Student: The target is FliS, a flagellar secretion chaperone from Hydrogenibacillus, and the binder is a nanobody, numbered sequentially rather than by an antibody scheme.

Target sequence: MYGGAMQYRMNQVLTAPPEELVLLLYDAAIKSGRQAVRAIAERDFAAANDRLIHMQEVLAALIRGLDLERPPARELYQLYDFMTRHLIAANLKKDAQNVQDVLALLEDLRETWAQAIRLARAEGAADRAAAPDDRRA

Starting nanobody: EVQLQASGGGLVQPGGSLRLSCAASGITVSNYWNSWYRQAPGKQREVVATIFQRGFATYQDSVEGRFTISRDMAKNTVYLQMNSLKPEDTAVYFCNAVMIPKSDDDYWGQGTQVTVSS

Predicted structure:
């Protein structure tokens, strides 16, 4: 009976534009990071370990998606690598501050990325409105 | 028009220090990710340090602990403080500004030579 939710998730991933896939990955890492901070505060170190490893897997996926020939991929690689090393250290020490530092960077990246997508979509709409013989109310 | 003016290079002995400056016009440096790159003779250009919009910074492993990237908002200038310089740090250094993810606004300064030798 239950197959609709699984099919929906597969369709969303397979059809998401590349820039929106990045937002989904940022959101996944942010969610796991908030869960990890809470787990550390509650001294649930098994849950903290699980959530921090998930964040590292998300960062690895972001790194694999980079084209280092195109700006700003080199800067992004350096940042994602720093975040990964910071999370490894946080997990060894159960240090919520390192996780919060990575969360702040991810939230800033997410907002910057989302704003750029909105601007690009607004430019696309304006270009279509300026096309010859094409009017909009 | 956008201009990045890099300066502060020179000849220095091993263990010495230099401070590179990248004065910007036509952009506000805090709206960009600002990086220092370097290129040694016969090698590819590599990122050395980056300062992000919120002031967080990252470094190449070989310079971490010796180099510090910073900004002065009043002067619209990005700095690279280079301490404990080694012959391996000899290169032309370039500053760079990029806005994420609308990366078509990638700007470069002219290079400044840093030479570390006795």
């Amino acid at each position: 009976m239950y197959g609709g939710a699984m099919q929906y998730r597969m369709n969303q991933v397979l059809t998401a534009p590349p820039e929106e896939l990045v937002l989904l990955l940022y959101d996944a890492a942010i969610k796991s990071g908030r869960q990890a901070v809470r787990a550390i505060a509650e001294r649930d170190f098994a849950a903290a370990n699980d959530r921090l490893i998930h964040m590292q897997e998300v960062l690895a996926a972001l790194i694999r998606g980079l084209d280092l020939e195109r700006p700003p991929a080199r800067e992004l690689y350096q940042l994602y690598d720093f975040m990964t090393r910071h999370l490894i250290a946080a997990n060894l020490k159960k240090d919520a501050q390192n996780v919060q530092d990575v969360l702040a960077l991810l939230e800033d990246l997410r907002e910057t990325w989302a704003q750029a997508i909105r601007l690009a979509r607004a430019e696309g709409a304006a270009d279509r409105a300026a096309a010859p013989d094409d009017r909009r109310a | 028009e956008v201009q990045l003016q890099a300066s502060g290079g020179g000849l220095v002995q091993p263990g010495g220090s230099l401070r590179l400056s990248c004065a910007a016009s036509g952009i506000t440096v805090s709206n960009y990710w600002n990086s220092w790159y370097r290129q040694a003779p016969g090698k590819q250009r590599e990122v050395v340090a980056t300062i992000f919009q919120r002031g967080f910074a990252t470094y190449q492993d070989s310079v971490e602990g010796r180099f510090t990237i910073s900004r002065d908002m009043a002067k619209n200038t990005v700095y690279l403080q280079m301490n404990s310089l080694k012959p391996e740090d000899t290169a032309v250094y370039f500053c760079n500004a990029v806005m994420i993810p609308k990366s078509d606004d990638d700007y470069w300064g002219q290079g400044t030579q840093v030479t570390v030798s006795s």

Where is the site?

Tutor: It is mostly helical. The binder's CDR2 lies against the target's Gln78, Leu79, Phe82, Leu105 and Asp108, while CDR3 reaches from Pro71 and Pro72 across Trp113 and Ala116 to Glu123. All structures and binding outcomes here are predictions, with no affinity measurements behind them. Each round is compared with the parent, the best design so far.

Student: The first swaps are R54D and T58N in CDR2. Arg54 rests against the target's Asp108, and Thr58 hydrogen-bonds to Gln78 and touches Leu79 and Phe82.

Tutor: The calculation disfavors the pair and gives no reliable pose. Aspartate may be repelled by Asp108, and asparagine may be too polar for Leu79 and Phe82.

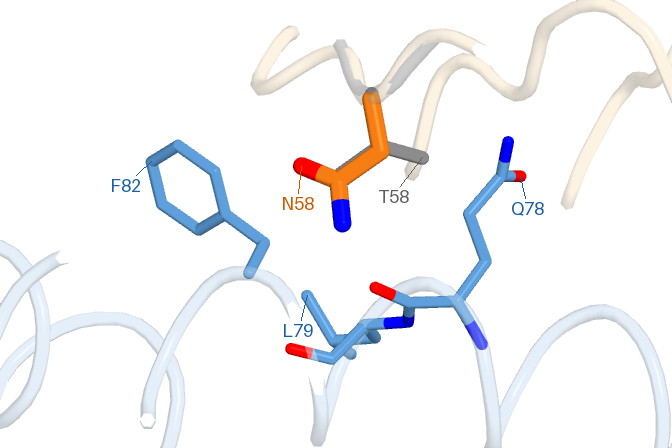
T58N overlaid on the parent's pose near Gln78, Leu79 and Phe82, with old side chains gray, new ones orange and target residues blue. In every panel, a dashed line is a polar contact in that particular model; the text goes by what most predictions agree on, which may be fewer bonds.

Student: What about S35P and F52W? Ser35 in CDR1 grazes the target's Glu75, and Phe52 in CDR2 touches Leu79.

Tutor: This scores below the parent, with an uncertain placement. Proline could disturb the binder's strand, or tryptophan could be too bulky.

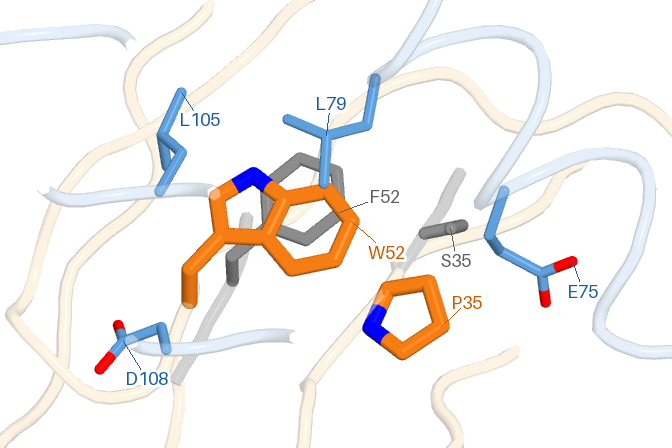
F52W and S35P with the target's Glu75, Leu79, Leu105 and Asp108.

Student: And P101L, where the CDR3 proline meets the target's Trp113 and Ala116?

Tutor: It is predicted to strengthen binding and becomes the parent. Leucine keeps both contacts and adds Glu19 and Ile117, although the binder's Ile100 loses Pro72 and Thr112. The longer side chain probably covers more of this largely nonpolar patch.

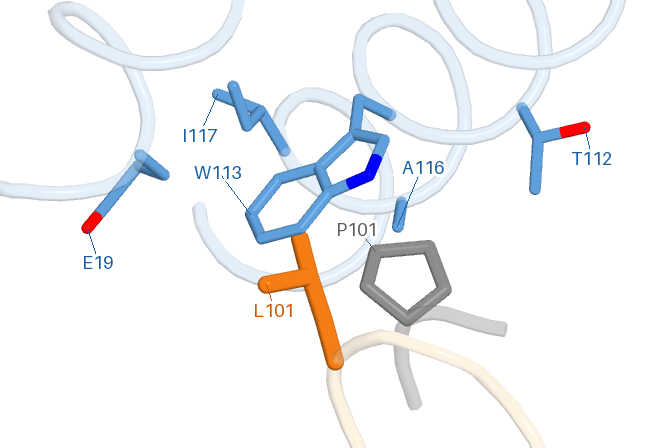
P101L among the target's Glu19, Thr112, Trp113, Ala116 and Ile117.

Student: Next come F52I and F56L in CDR2. Both rings touch the target's Leu79, and Phe56 also meets Phe82 and Leu105.

Tutor: They are predicted to be strongly deleterious, leaving no dependable pose. Smaller aliphatic side chains may fail to replace the rings' broad faces.

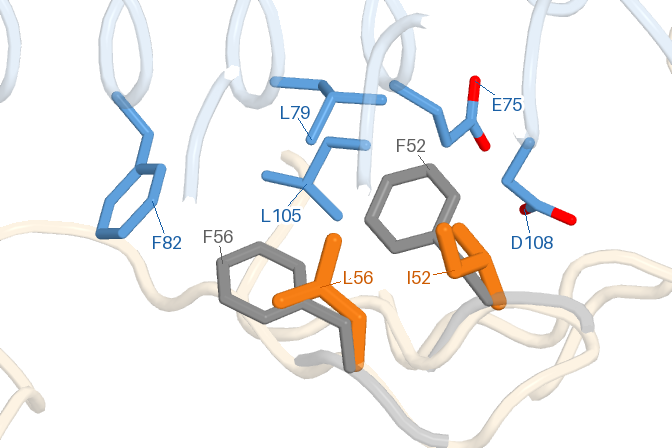
F52I and F56L overlaid on the parent's pose near Glu75, Leu79, Phe82, Leu105 and Asp108.

Student: How about I100T with L101Y? Both old residues touch the target's Trp113, and Leu101 also reaches Glu19, Ala116 and Ile117.

Tutor: The variant scores far below the parent and cannot be placed reliably. Threonine offers less nonpolar surface, and tyrosine may not fit where leucine does.

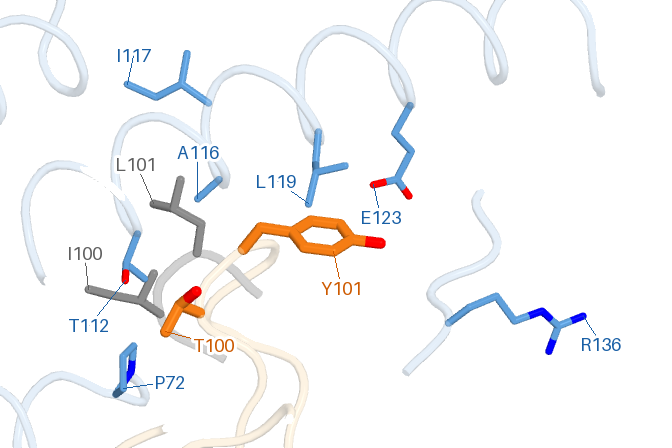
I100T and L101Y with target residues including Pro72, Thr112, Ala116 and Ile117.

Student: Then F56W and Y59T? Phe56 lies against the target's Leu79, Phe82 and Leu105, while Tyr59 only brushes Gln78.

Tutor: Weaker binding is predicted, and the pose is unresolved. The larger ring may fit poorly, though losing Tyr59 could also matter.

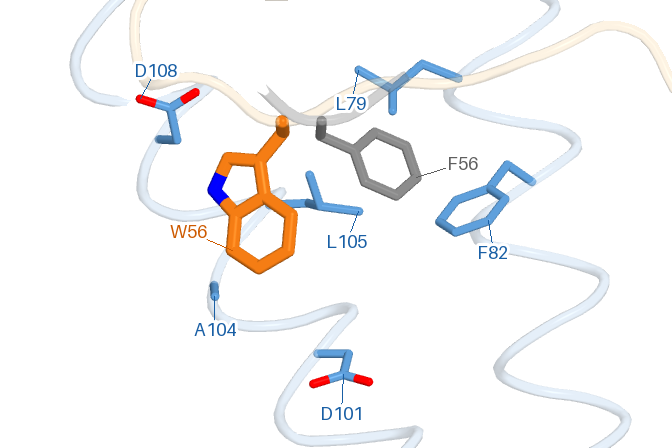
F56W with target residues including Leu79, Phe82, Leu105 and Asp108.

Student: N31D in CDR1 and M99R in CDR3 replace residues with no lasting target contact. What happens?

Tutor: The calculation favors them, and both carry forward. Asp31 still has no steady partner, Arg99 just skims the target's Pro72, and the binder's Ser103 loses Pro71. These contacts do not explain the gain.

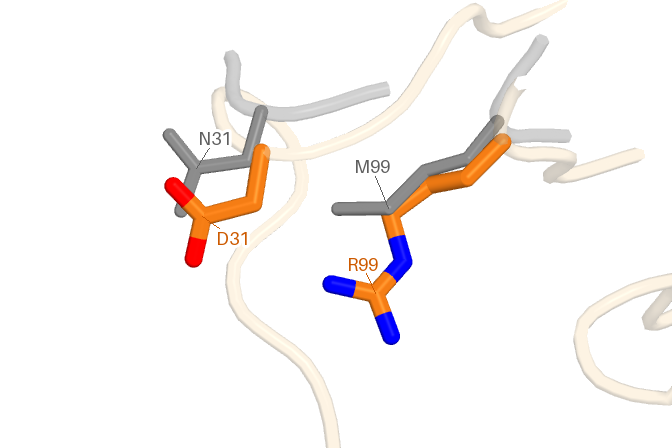
N31D and M99R, with no target residue near enough to draw.

Student: Now F52Y and T58L. Phe52 touches the target's Leu79, and Thr58 meets Leu79 and hydrogen-bonds to Gln78.

Tutor: This is predicted to strengthen binding greatly, making it the new parent. Tyr52 keeps Leu79, leans on Glu75 and hydrogen-bonds to its backbone. Leu58 gives up threonine's hydrogen bond but covers Gln78, Leu79 and Phe82.

Elsewhere in the binder, Thr50 now bonds to Gln78 as Val47 leaves it, Val98 gains Glu75, and Ile100 gains Leu76. A polar anchor and fuller hydrophobic packing are both plausible causes, and this round cannot separate them.

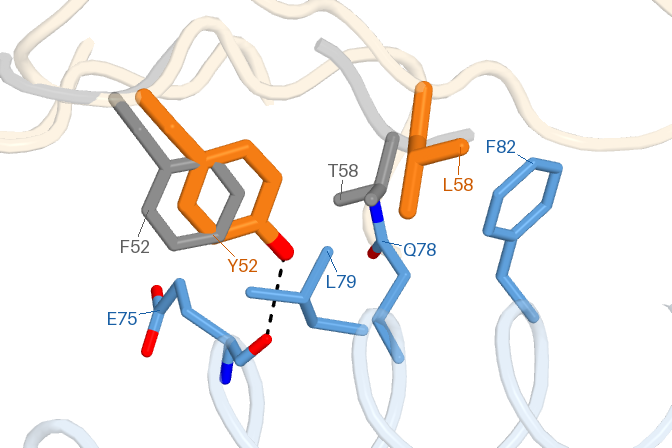
F52Y and T58L against the target's Glu75, Gln78, Leu79 and Phe82.

Student: What of F56W with L58D? Both old residues touch the target's Leu79 and Phe82, with Phe56 also on Leu105 and Leu58 on Gln78.

Tutor: They are heavily disfavored by the calculation, with no trustworthy pose. A charge against that hydrophobic surface is probably costly, and tryptophan may add to the penalty.

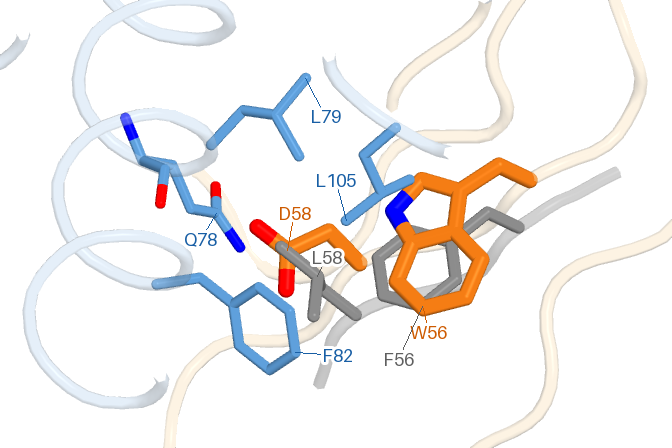
F56W and L58D with the target's Gln78, Leu79, Phe82 and Leu105.

Student: And F56D with N96L? Phe56 covers that same patch, while Asn96 in CDR3 lightly touches the target's Glu75.

Tutor: Predicted binding weakens sharply, and the placement is unclear. Trading a ring for a short acid probably sacrifices hydrophobic packing, although N96L may contribute.

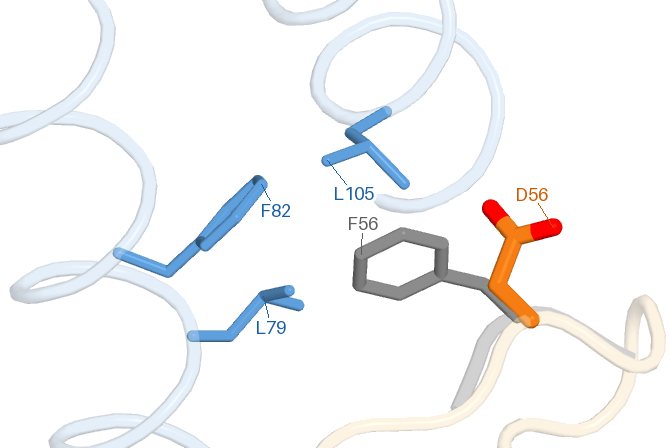
F56D overlaid on the parent's pose near Leu79, Phe82 and Leu105.

Student: What does D106L do? The CDR3 aspartate rests on the target's Pro71.

Tutor: It scores far below the parent. Leucine still touches Pro71, but the binder's Val98 loses Glu75 and Ile100 loses Leu76. The local contact does not account for this, so aspartate may help hold the loop's shape.

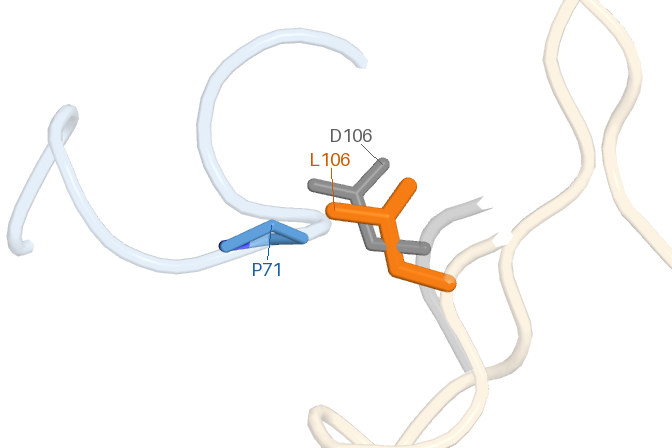
D106L beside the target's Pro71.

Student: Next are R54K and I100L. Arg54 now forms a salt bridge with the target's Asp108, and Ile100 touches Leu76, Thr112, Trp113 and Ala116.

Tutor: The pair is predicted to be beneficial and joins the parent. Lys54 bridges both Asp108 and Glu111, Leu100 keeps its neighbors except Ala116, and Tyr52 gains a hydrogen bond to Gln78. Engaging both acids may help, though neither swap is isolated.

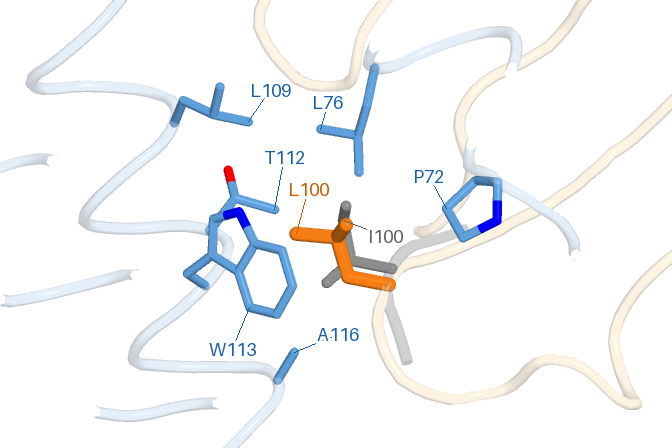
I100L among the target's Pro72, Leu76, Leu109, Thr112, Trp113 and Ala116.

Student: How do F56Y and S103N fare? Phe56 still meets the target's Leu79, Phe82 and Leu105, and Ser103 in CDR3 hydrogen-bonds to Arg70.

Tutor: The calculation disfavors them. Tyr56 keeps the same neighbors, whereas Asn103 loses Arg70 and only grazes Pro71. The cost could be that missing bond, or a hydroxyl in nonpolar surroundings.

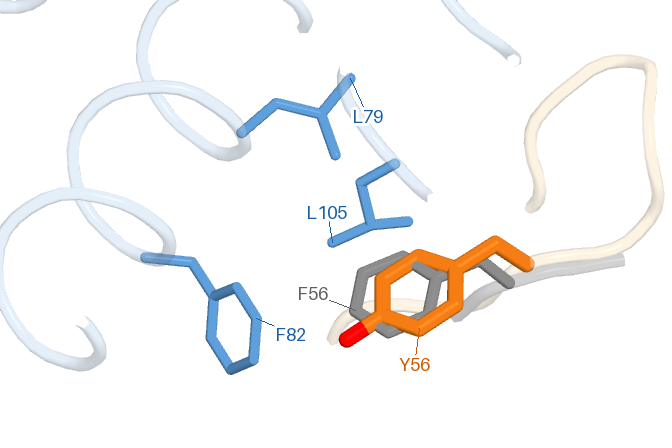
F56Y against the target's Leu79, Phe82 and Leu105.

Student: And L100A with K102R? Leu100 touches the target's Leu76, Thr112 and Trp113, and Lys102 forms a salt bridge with Glu123.

Tutor: They are predicted to be highly deleterious. Ala100 only brushes Pro72, Thr112, Trp113 and Ala116, Arg102 has no steady partner, and the binder's Leu101 loses Glu19. Thinner packing and the lost salt bridge may both count.

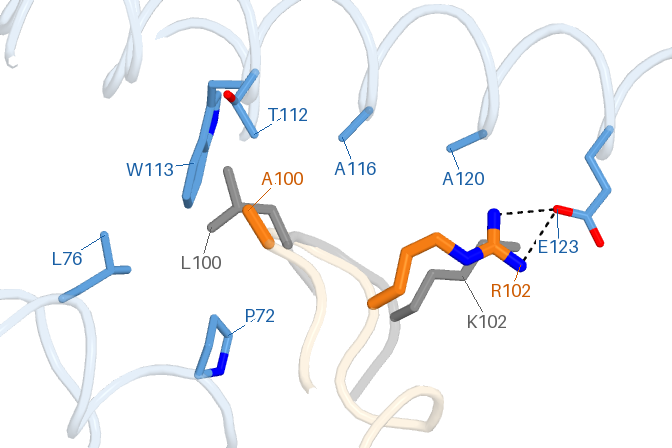
L100A and K102R with target residues including Leu76, Thr112, Trp113 and Glu123.

Student: What about Y52F and K54R? Tyr52 touches the target's Leu79 and bonds to Gln78 and the Glu75 backbone, while Lys54 pairs with Asp108 and Glu111.

Tutor: These reversions score far below the parent, and the pose becomes uncertain. Arg54 sits alongside Tyr52 in an earlier parent, so the missing hydroxyl is the likelier cause.

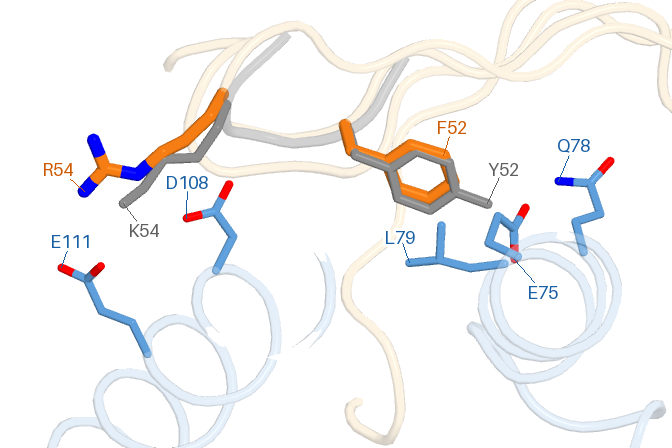
Y52F and K54R overlaid on the parent's pose near Glu75, Gln78, Leu79, Asp108 and Glu111.

Student: And Y52M alone, replacing that same tyrosine against Glu75, Gln78 and Leu79?

Tutor: It is predicted to weaken binding greatly, with no settled pose. This isolates position 52, where methionine presumably replaces neither the flat ring nor its hydrogen bonds.

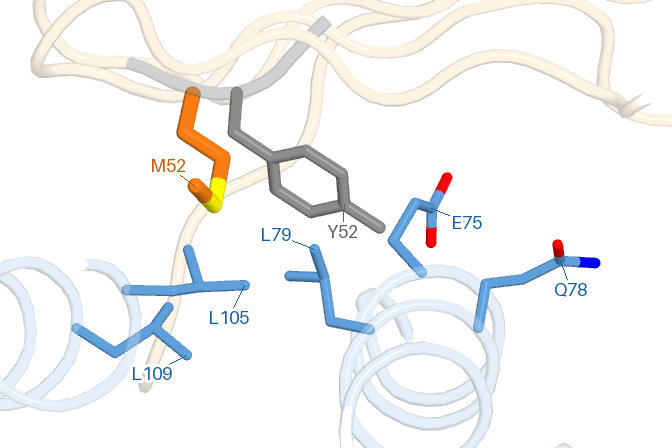
Y52M with the target's Glu75, Gln78, Leu79, Leu105 and Leu109.

Student: What about Q53R and L101I? Gln53 in CDR2 hydrogen-bonds to the target's Thr112, and Leu101 touches Glu19, Trp113, Ala116 and Ile117.

Tutor: This scores below the parent. Arg53 preserves the bond, but Ile101 retains only Ala116. Isoleucine branches nearer the backbone, which may spoil its reach across the patch.

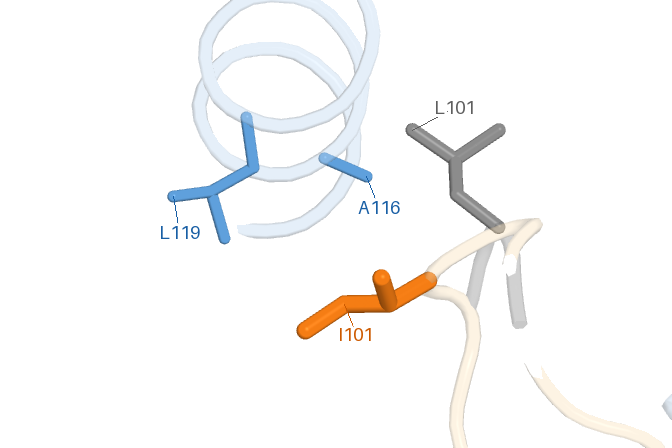
L101I near the target's Ala116 and Leu119, with the parent overlaid on the new pose.

Student: Which design comes out best?

Tutor: The parent formed by R54K and I100L, which also carries P101L, N31D, M99R, F52Y and T58L. Its predicted binding is far stronger than the starting design's, with a confidently modelled interface.

Final nanobody: EVQLQASGGGLVQPGGSLRLSCAASGITVSDYWNSWYRQAPGKQREVVATIYQKGFALYQDSVEGRFTISRDMAKNTVYLQMNSLKPEDTAVYFCNAVRLLKSDDDYWGQGTQVTVSS

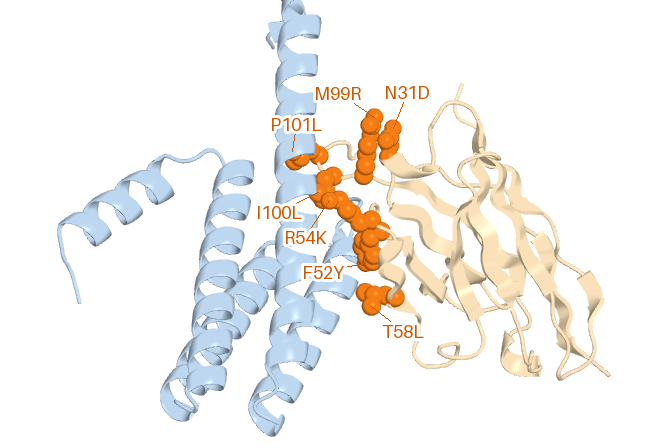
The final complex, with the target pale blue, the binder pale orange and side chains changed from the start as orange spheres.

Student: So what does this target want?

Tutor: The predictions favor covering two hydrophobic patches. The binder's Phe56 and Leu58 cover the one around the target's Leu79, Phe82 and Leu105, with Tyr52 adding a ring that hydrogen-bonds to Gln78 and the Glu75 backbone. Leucines at 100 and 101 cover the one around Trp113.

Around these, the favored design pairs Lys54 with Asp108 and Glu111, Lys102 with Glu123, and Ser103 with Arg70. Binder residues Trp33 and Tyr37 also engage Glu75, but no swap tests them.

The clearest things to avoid are methionine at 52 and leucine in place of Asp106. Evidence from paired swaps also argues against acids at 54, 56 or 58, replacing Phe56, shrinking residue 100, and isoleucine or tyrosine at 101.